Engineer: A methionine sits on a helix at this site on the target, a PqqD family protein from Knoellia sinensis.

The target sequence is: MMFRVPDSVAYDVIEADSDHGIGSQAGAAETVYLLSLPDGVPLVLSGMGAILWLLAAEGVTDVASAVASATGESVGSIEPLIRDYLESLVADGLLEHRPV

The starting nanobody is: QVQLQESGGGLVQAGGSLRLTCALSERIRSIDSAGWFRQPPGKEREFVASLEVYFGTTHYTDSVKGRFTISRDNAENTLYLQMNSLKTEDTAVYYCAAIRLIRRVSPDEYDYWGQGTQVTVSS

Predicted starting complex, target first:
């Protein structure tokens, strides 16, 4: 399943300061700011939510496999969670399906 | 909307144990990270522990490492803080907090908080 960013969605990707009171510097966390034009409210994706949206927005063919490879998790354990999340983004107009 | 409800606080002797529970109103898979903060008497609220839901990564403030364990039960939509070897310095109101995968812009990353549960450690 492939996705793309709708033309009506503006976004900005910020490398978050990992020291936001949690006390870990283990990895740079990316934050994605999203805005549906013209009248949407600003939204923030952080952590895994940001990672999944970014992979989908870049046109990664199989987001679940990419995450499984990066994390050592099994595809079967994470694929339903990732699918549900990405489809909720489509339902909210923050992603759209790309014709195959 | 996310609602968080803490329980399990109380009075305990130094060296004792307590287990705090945080019940979430939403499925835990809609949460990016959840954690515990505490506010000691007359002090500002401070970070205690956090859990990244999808990766299972845990973080602890130095003063609780080795004594406190954060965990979750996805089926119960519940976050736990097991507190062992309690010290009088651990006396505080403990708050559960969460970060959703998708949230509105706000100045505070943790914008879902419980009302707190009192932990009192007597000598």
């Amino acid at each position: 399943m492939m996705f793309r960013v709708p033309d009506s969605v503006a976004y900005d990707v910020i490398e978050a300061d990992s020291d936001h009171g949690i006390g870990s510097q283990a990895g740079a966390a990316e934050t994605v700011y999203l805005l549906s034009l013209p009248d949407g409210v600003p939204l923030v994706l952080s952590g895994m939510g940001a990672i999944l949206w970014l992979l989908a927005a870049e046109g990664v063919t199989d987001v679940a496999s990419a995450v499984a490879s990066a994390t050592g998790e099994s595809v079967g354990s994470i694929e339903p969670l990732i699918r549900d999340y990405l489809e909720s983004l489509v339902a909210d107009g923050l992603l759209e399906h790309r014709p195959v | 909307q996310v609602q968080l409800q803490e329980s399990g606080g109380g009075l305990v002797q130094a060296g004792g144990s307590l287990r705090l529970t945080c019940a979430l109103s939403e499925r835990i898979r809609s949460i990016d990270s959840a954690g515990w903060f505490r506010q000691p008497p007359g002090k500002e609220r401070e970070f205690v522990a956090s859990l990244e839901v999808y990766f299972g990564t845990t973080h602890y403030t130095d003063s609780v490492k080795g004594r406190f364990t954060i965990s979750r039960d996805n089926a119960e939509n519940t976050l736990y803080l097991q507190m062992n070897s309690l010290k009088t310095e651990d006396t505080a109101v403990y708050y559960c907090a969460a970060i959703r995968l998708i949230r509105r812009v706000s100045p505070d990353e943790y914008d879902y908080w419980g009302q707190g549960t009192q932990v009192t450690v007597s000598s």

How do they meet?

Analyst: Every structure and binding effect here is computed, not measured. Numbered sequentially along each chain, that methionine is the target's Met48. The binder's Asp32 in CDR1, Tyr54 and Phe55 in CDR2, and Leu101 in CDR3 surround it, while more of CDR3 follows a target strand.

Engineer: What does D32N/V105T do to the binder?

Analyst: It comes out behind the start in the prediction. Asp32 hydrogen-bonds to the target's Met48 backbone, and Val105 rests against the target's Tyr33, Pro42, Leu43 and Val44. The variant has no reliable placement, so its new contacts are unknown.

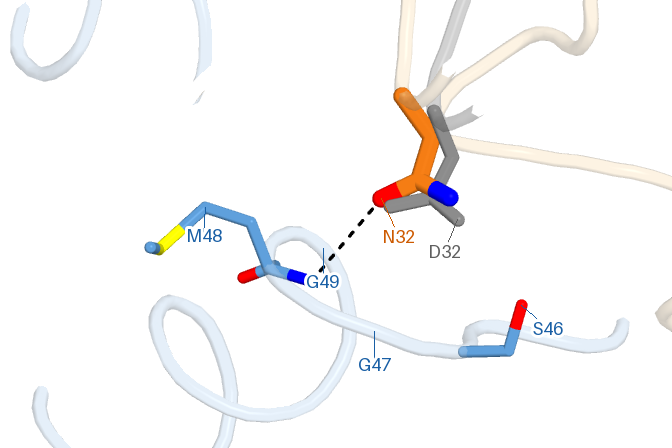
D32N near target Gly47 and Met48, with the old side chain gray, the new one orange and target residues blue. In every panel, a dashed line is a polar contact in that particular model; the discussion ignores those that don't recur across predictions.

Engineer: And D32S/L101H?

Analyst: The prediction puts this behind the start too. Leu101 lies against the target's Met48, Gly49 and Tyr85, a largely nonpolar patch that histidine may suit poorly. The new pose is uncertain, and losing Asp32 could also matter.

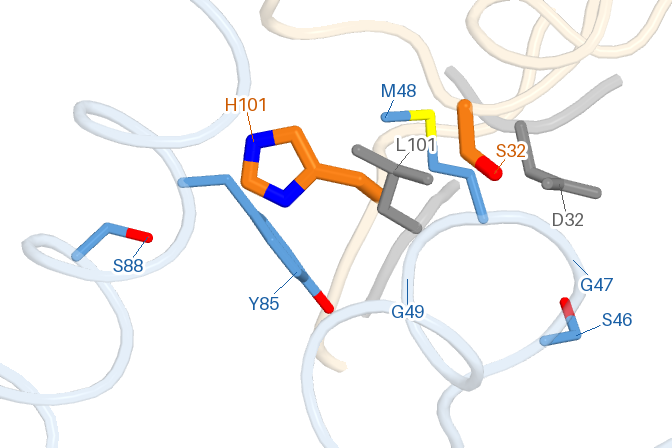
L101H and D32S near target Met48, Gly49 and Tyr85.

Engineer: What about L101K/E109K?

Analyst: It falls behind in the prediction, so the start stays. One lysine brings charge to that nonpolar patch, while the other replaces a CDR3 glutamate hydrogen-bonded to the target's His20. Either could hurt, but no dependable structure shows how.

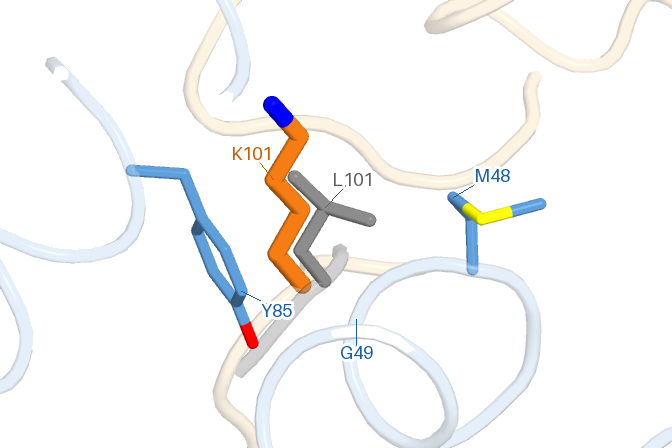
L101K beside target Met48, Gly49 and Tyr85.

Engineer: How does R29S/G56S fare?

Analyst: It comes out far ahead in the prediction and becomes the best design so far. In CDR1, Arg29 touches the target's Leu81, whereas Ser29 also reaches Asp84 and Tyr85, hydrogen-bonding to Asp84. In CDR2, Gly56 has no steady partner, but Ser56 hydrogen-bonds to the target's Glu73.

The binder shifts, its Arg27 forming a salt bridge with target Asp84 and its Val53 meeting target Leu81. Its Asp32 loses its hydrogen bond, and its Ile102 leaves target Tyr85. Small hydroxyl groups plausibly suit both acidic sites, though neither substitution is tested alone.

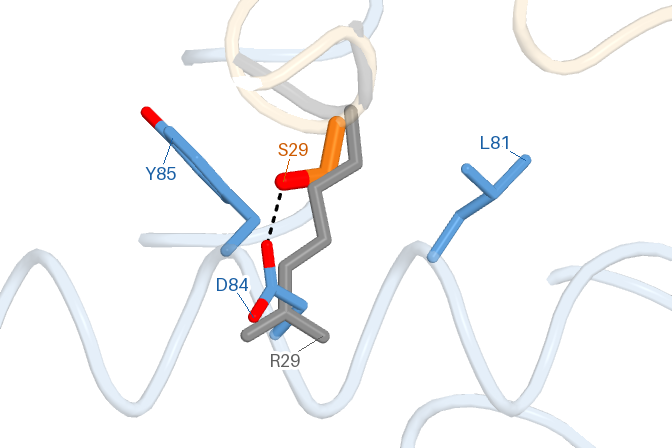
R29S near target Leu81, Asp84 and Tyr85, with the old binder laid onto the new pose.

Engineer: From there, what about S56R/I102S?

Analyst: That lands far behind in the prediction. Arg56 touches the target's Glu73 without serine's hydrogen bonds, despite the opposite charges. In CDR3, Ile102 nestles against the target's Leu43 and Leu45, while Ser102 only grazes that area. Both polar and hydrophobic fit probably suffer.

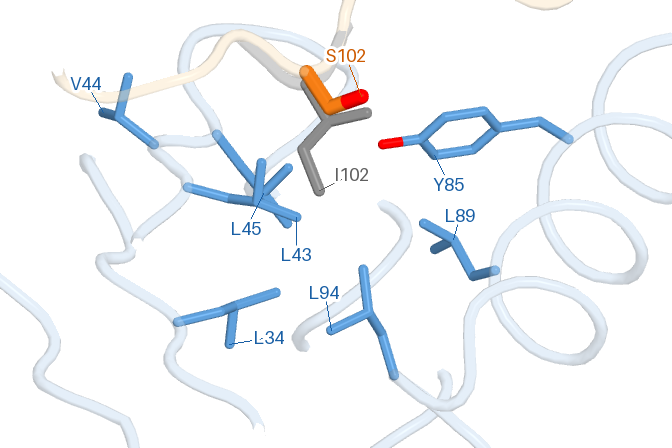
I102S near target Leu43, Leu45 and Tyr85.

Engineer: And Y54K/R104K?

Analyst: It is predicted far behind, with no trustworthy pose. Tyr54 sits among the target's Met48, Leu52, Leu81 and Ile82 and hydrogen-bonds to the Leu81 backbone, while Arg104 only brushes the target. Putting charge in that hydrophobic cluster is the likelier cause.

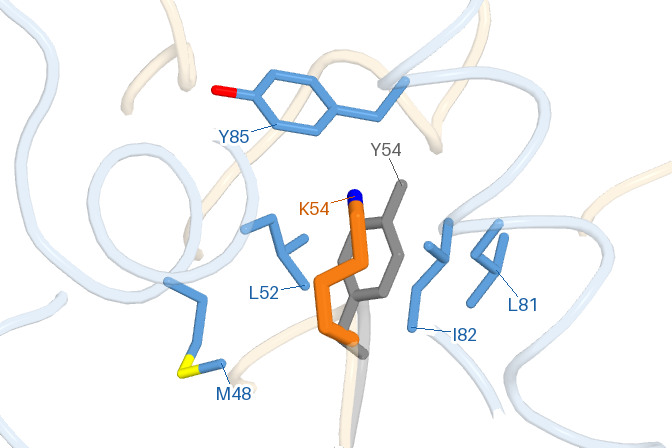
Y54K among target Met48, Leu52, Leu81 and Ile82.

Engineer: What happens with G35R/E52Y?

Analyst: This design comes out ahead in the prediction, and both substitutions carry forward. Neither position, in CDR1 and CDR2 respectively, steadily touches the target before or after, so the contacts don't explain the gain.

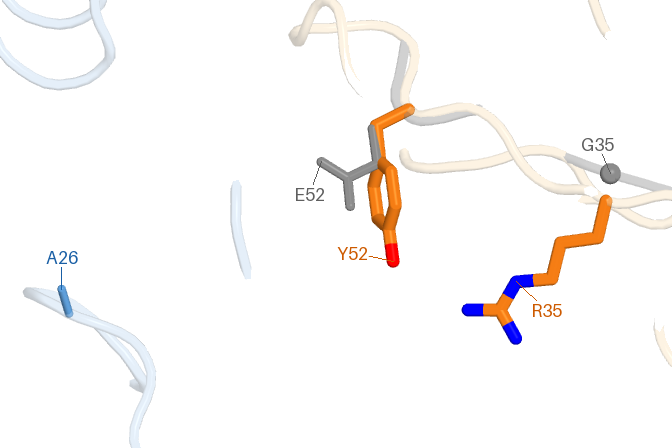
E52Y and G35R, shown with target Ala26.

Engineer: How about S29V/V105M?

Analyst: The prediction leaves it far behind the best design so far. Val29 keeps the target's Leu81 but loses the hydrogen bond to Asp84. Met105 keeps valine's backbone bond to the target's Pro42 but loses Leu43. The missing hydroxyl and the longer side chain may both contribute.

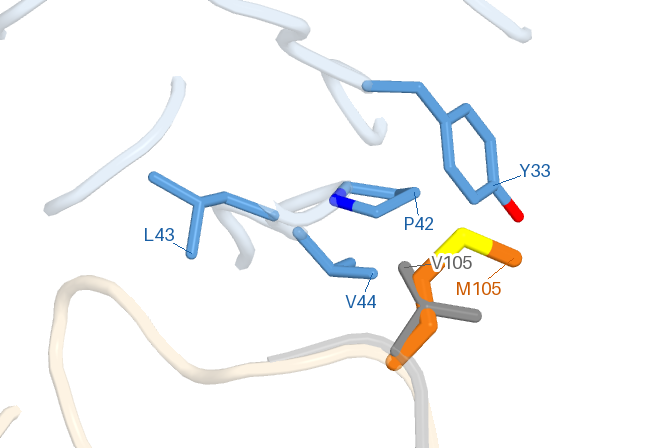
V105M beside target Tyr33, Pro42, Leu43 and Val44.

Engineer: What does F55L/R104P give?

Analyst: It moves ahead in the prediction and is now the best design so far. Phe55 contacts the target's Met48, Thr71 and Glu73, and Leu55 retains only Thr71. Arg104 here touches the target's Val41, while Pro104 skims Pro42 through Val44. Reduced contact doesn't explain the gain, though proline might stiffen CDR3 in a useful shape.

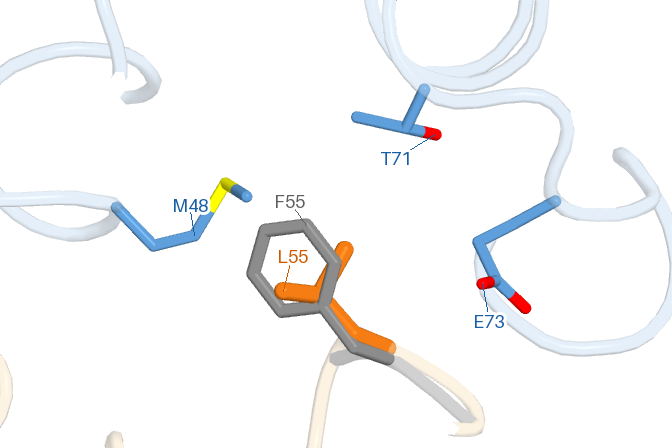
F55L near target Met48, Thr71 and Glu73.

Engineer: And S29L/P104R?

Analyst: It comes out far behind in the prediction. Leu29 loses the target's Asp84, and Arg104 regains the target's Val41. The binder's Asp32 recovers its hydrogen bond and its Leu101 gains one, but its Tyr54 loses the bond to target Leu81. A bulky residue 29 may unsettle the fit along that helix.

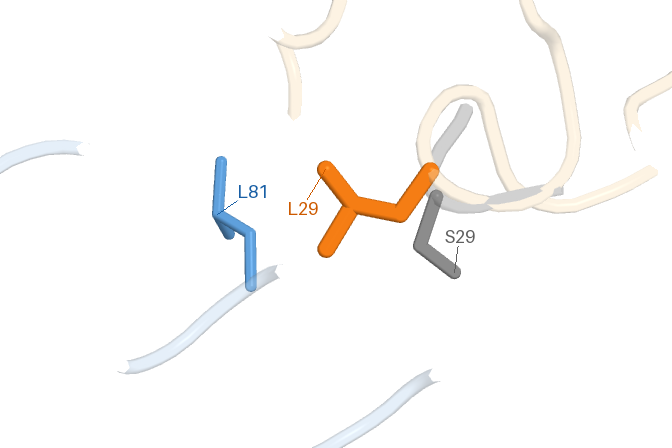
S29L beside target Leu81, with the old binder laid onto the new pose.

Engineer: What about V105T/D108N?

Analyst: That ends up behind in the prediction. Thr105 keeps valine's contacts, and CDR3 position 108 has no steady partner either way. The contacts offer no explanation, although a hydroxyl may be costly in valine's nonpolar surroundings.

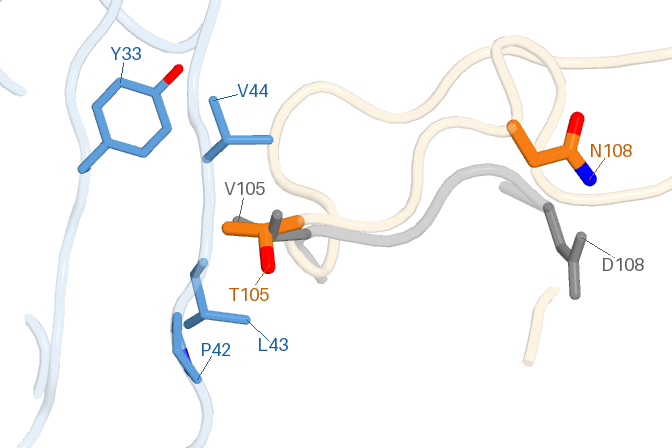
V105T and D108N, shown with target Tyr33, Pro42, Leu43 and Val44.

Engineer: How does Y54F/L55F do?

Analyst: The prediction places it behind. Phe54 keeps tyrosine's hydrophobic neighbours but lacks its hydrogen bond to the target's Leu81 backbone. Phe55 adds contact with the target's Gln25, Met48 and Glu73, while the binder's Ser29 loses target Asp84. Broader contact apparently fails to repay the lost hydrogen bonds.

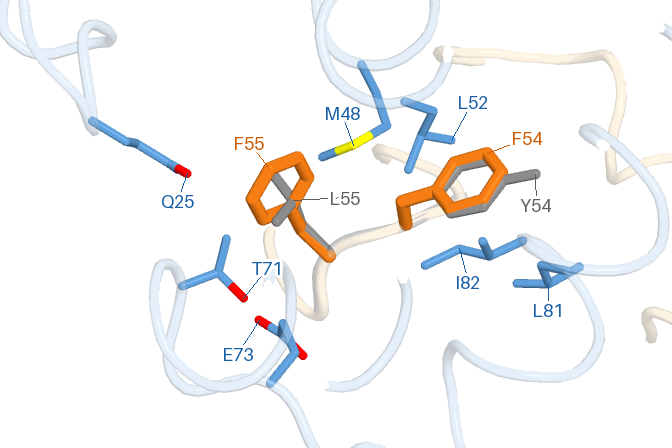
Y54F and L55F near target Met48, Thr71, Glu73 and Leu81.

Engineer: And S29V/P104Y?

Analyst: It drops far behind in the prediction. Tyr104 reaches the target's Val41 and Leu43, but Val29 loses target Asp84, and the binder's Val53 leaves target Leu81. Every design with valine or leucine at 29 shares those losses, which suggests that serine matters.

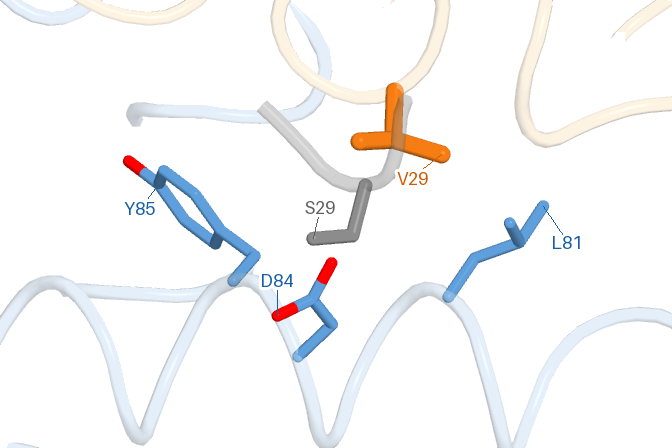
S29V near target Leu81, Asp84 and Tyr85.

Engineer: What does L55M/L101E do?

Analyst: It comes out behind in the prediction. Met55 makes only glancing contact with the target's Thr71 and Glu73. Glu101 keeps leucine's neighbours and adds hydrogen bonds to the backbone of the target's Ser46 and Gly49. Burying its charge may cost more than those bonds return.

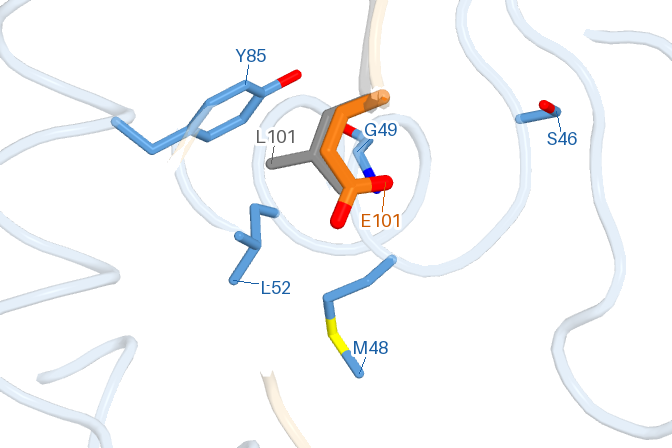
L101E near target Ser46, Met48, Gly49 and Tyr85.

Engineer: What about D32F/L55N?

Analyst: This one is far behind in the prediction. Beforehand, Asp32 just brushes the target's Met48, and Leu55 leans on the target's Thr71. Phenylalanine might crowd the interface and asparagine give up nonpolar contact, but the pose is too uncertain to tell.

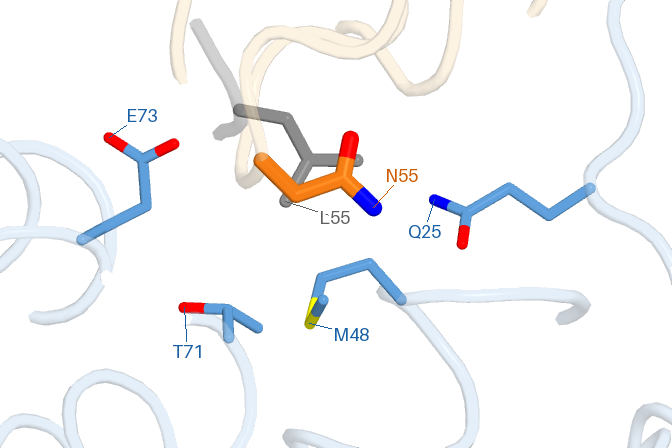
L55N near target Met48, Thr71 and Glu73.

Engineer: And L55K/V105F?

Analyst: The prediction sets it far behind, without a reliable placement. Phenylalanine may be too large for valine's spot between the target's Tyr33 and Val44, and lysine may be a poor replacement for leucine against the target's Thr71.

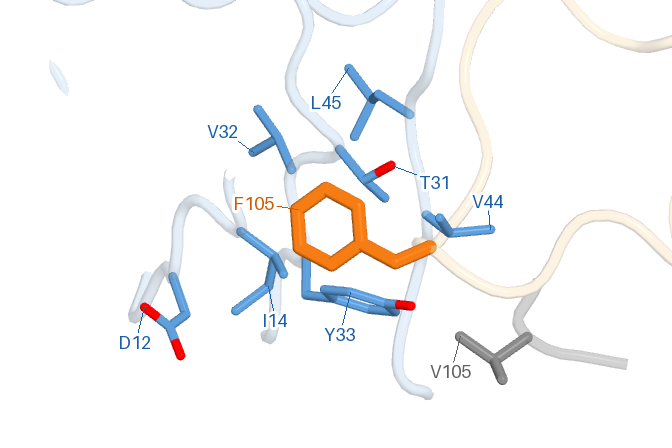
V105F near target Tyr33, Val44 and Leu45, with the variant laid onto the earlier design's pose.

Engineer: Which design is best overall?

Analyst: The one carrying R29S/G35R/E52Y/F55L/G56S/R104P, which comes out far ahead of the start in the prediction, with a confidently modelled interface.

Its sequence is: QVQLQESGGGLVQAGGSLRLTCALSERISSIDSARWFRQPPGKEREFVASLYVYLSTTHYTDSVKGRFTISRDNAENTLYLQMNSLKTEDTAVYYCAAIRLIRPVSPDEYDYWGQGTQVTVSS

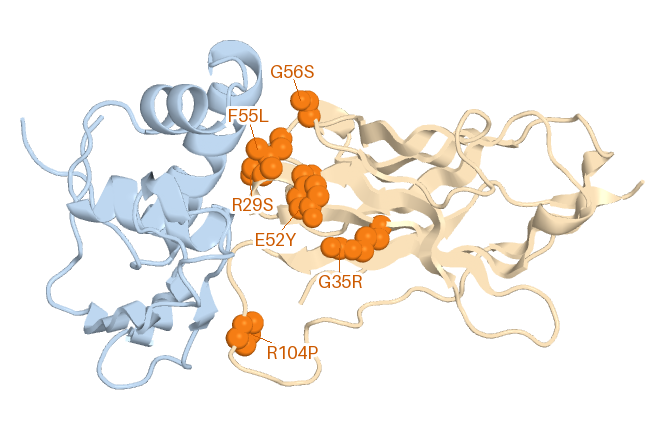
The final complex, with the target pale blue, the binder pale orange and side chains that differ from the start as orange spheres.

Engineer: So what does this target want from a binder?

Analyst: The predictions favor a hydrophobic core with polar anchors, though paired substitutions leave individual roles inferred. The binder's Tyr54 offers a ring to the cluster around target Met48 and a hydroxyl to the target's Leu81 backbone. Its aliphatic Leu101, Ile102 and compact Val105 cover nonpolar surfaces, while its Arg103 and Val105 backbones pair with target Val44 and Pro42.

At the acidic sites, they favor the binder's small Ser29 and positive Arg27 against target Asp84, and its Ser56 against target Glu73. They also prefer the binder pairs Leu55 with Pro104 and Arg35 with Tyr52, for less clear reasons. They disfavor hydrophobic residues at binder position 29, charged or polar replacements at 54, 101 and 102, and anything bulkier or more polar than valine at 105.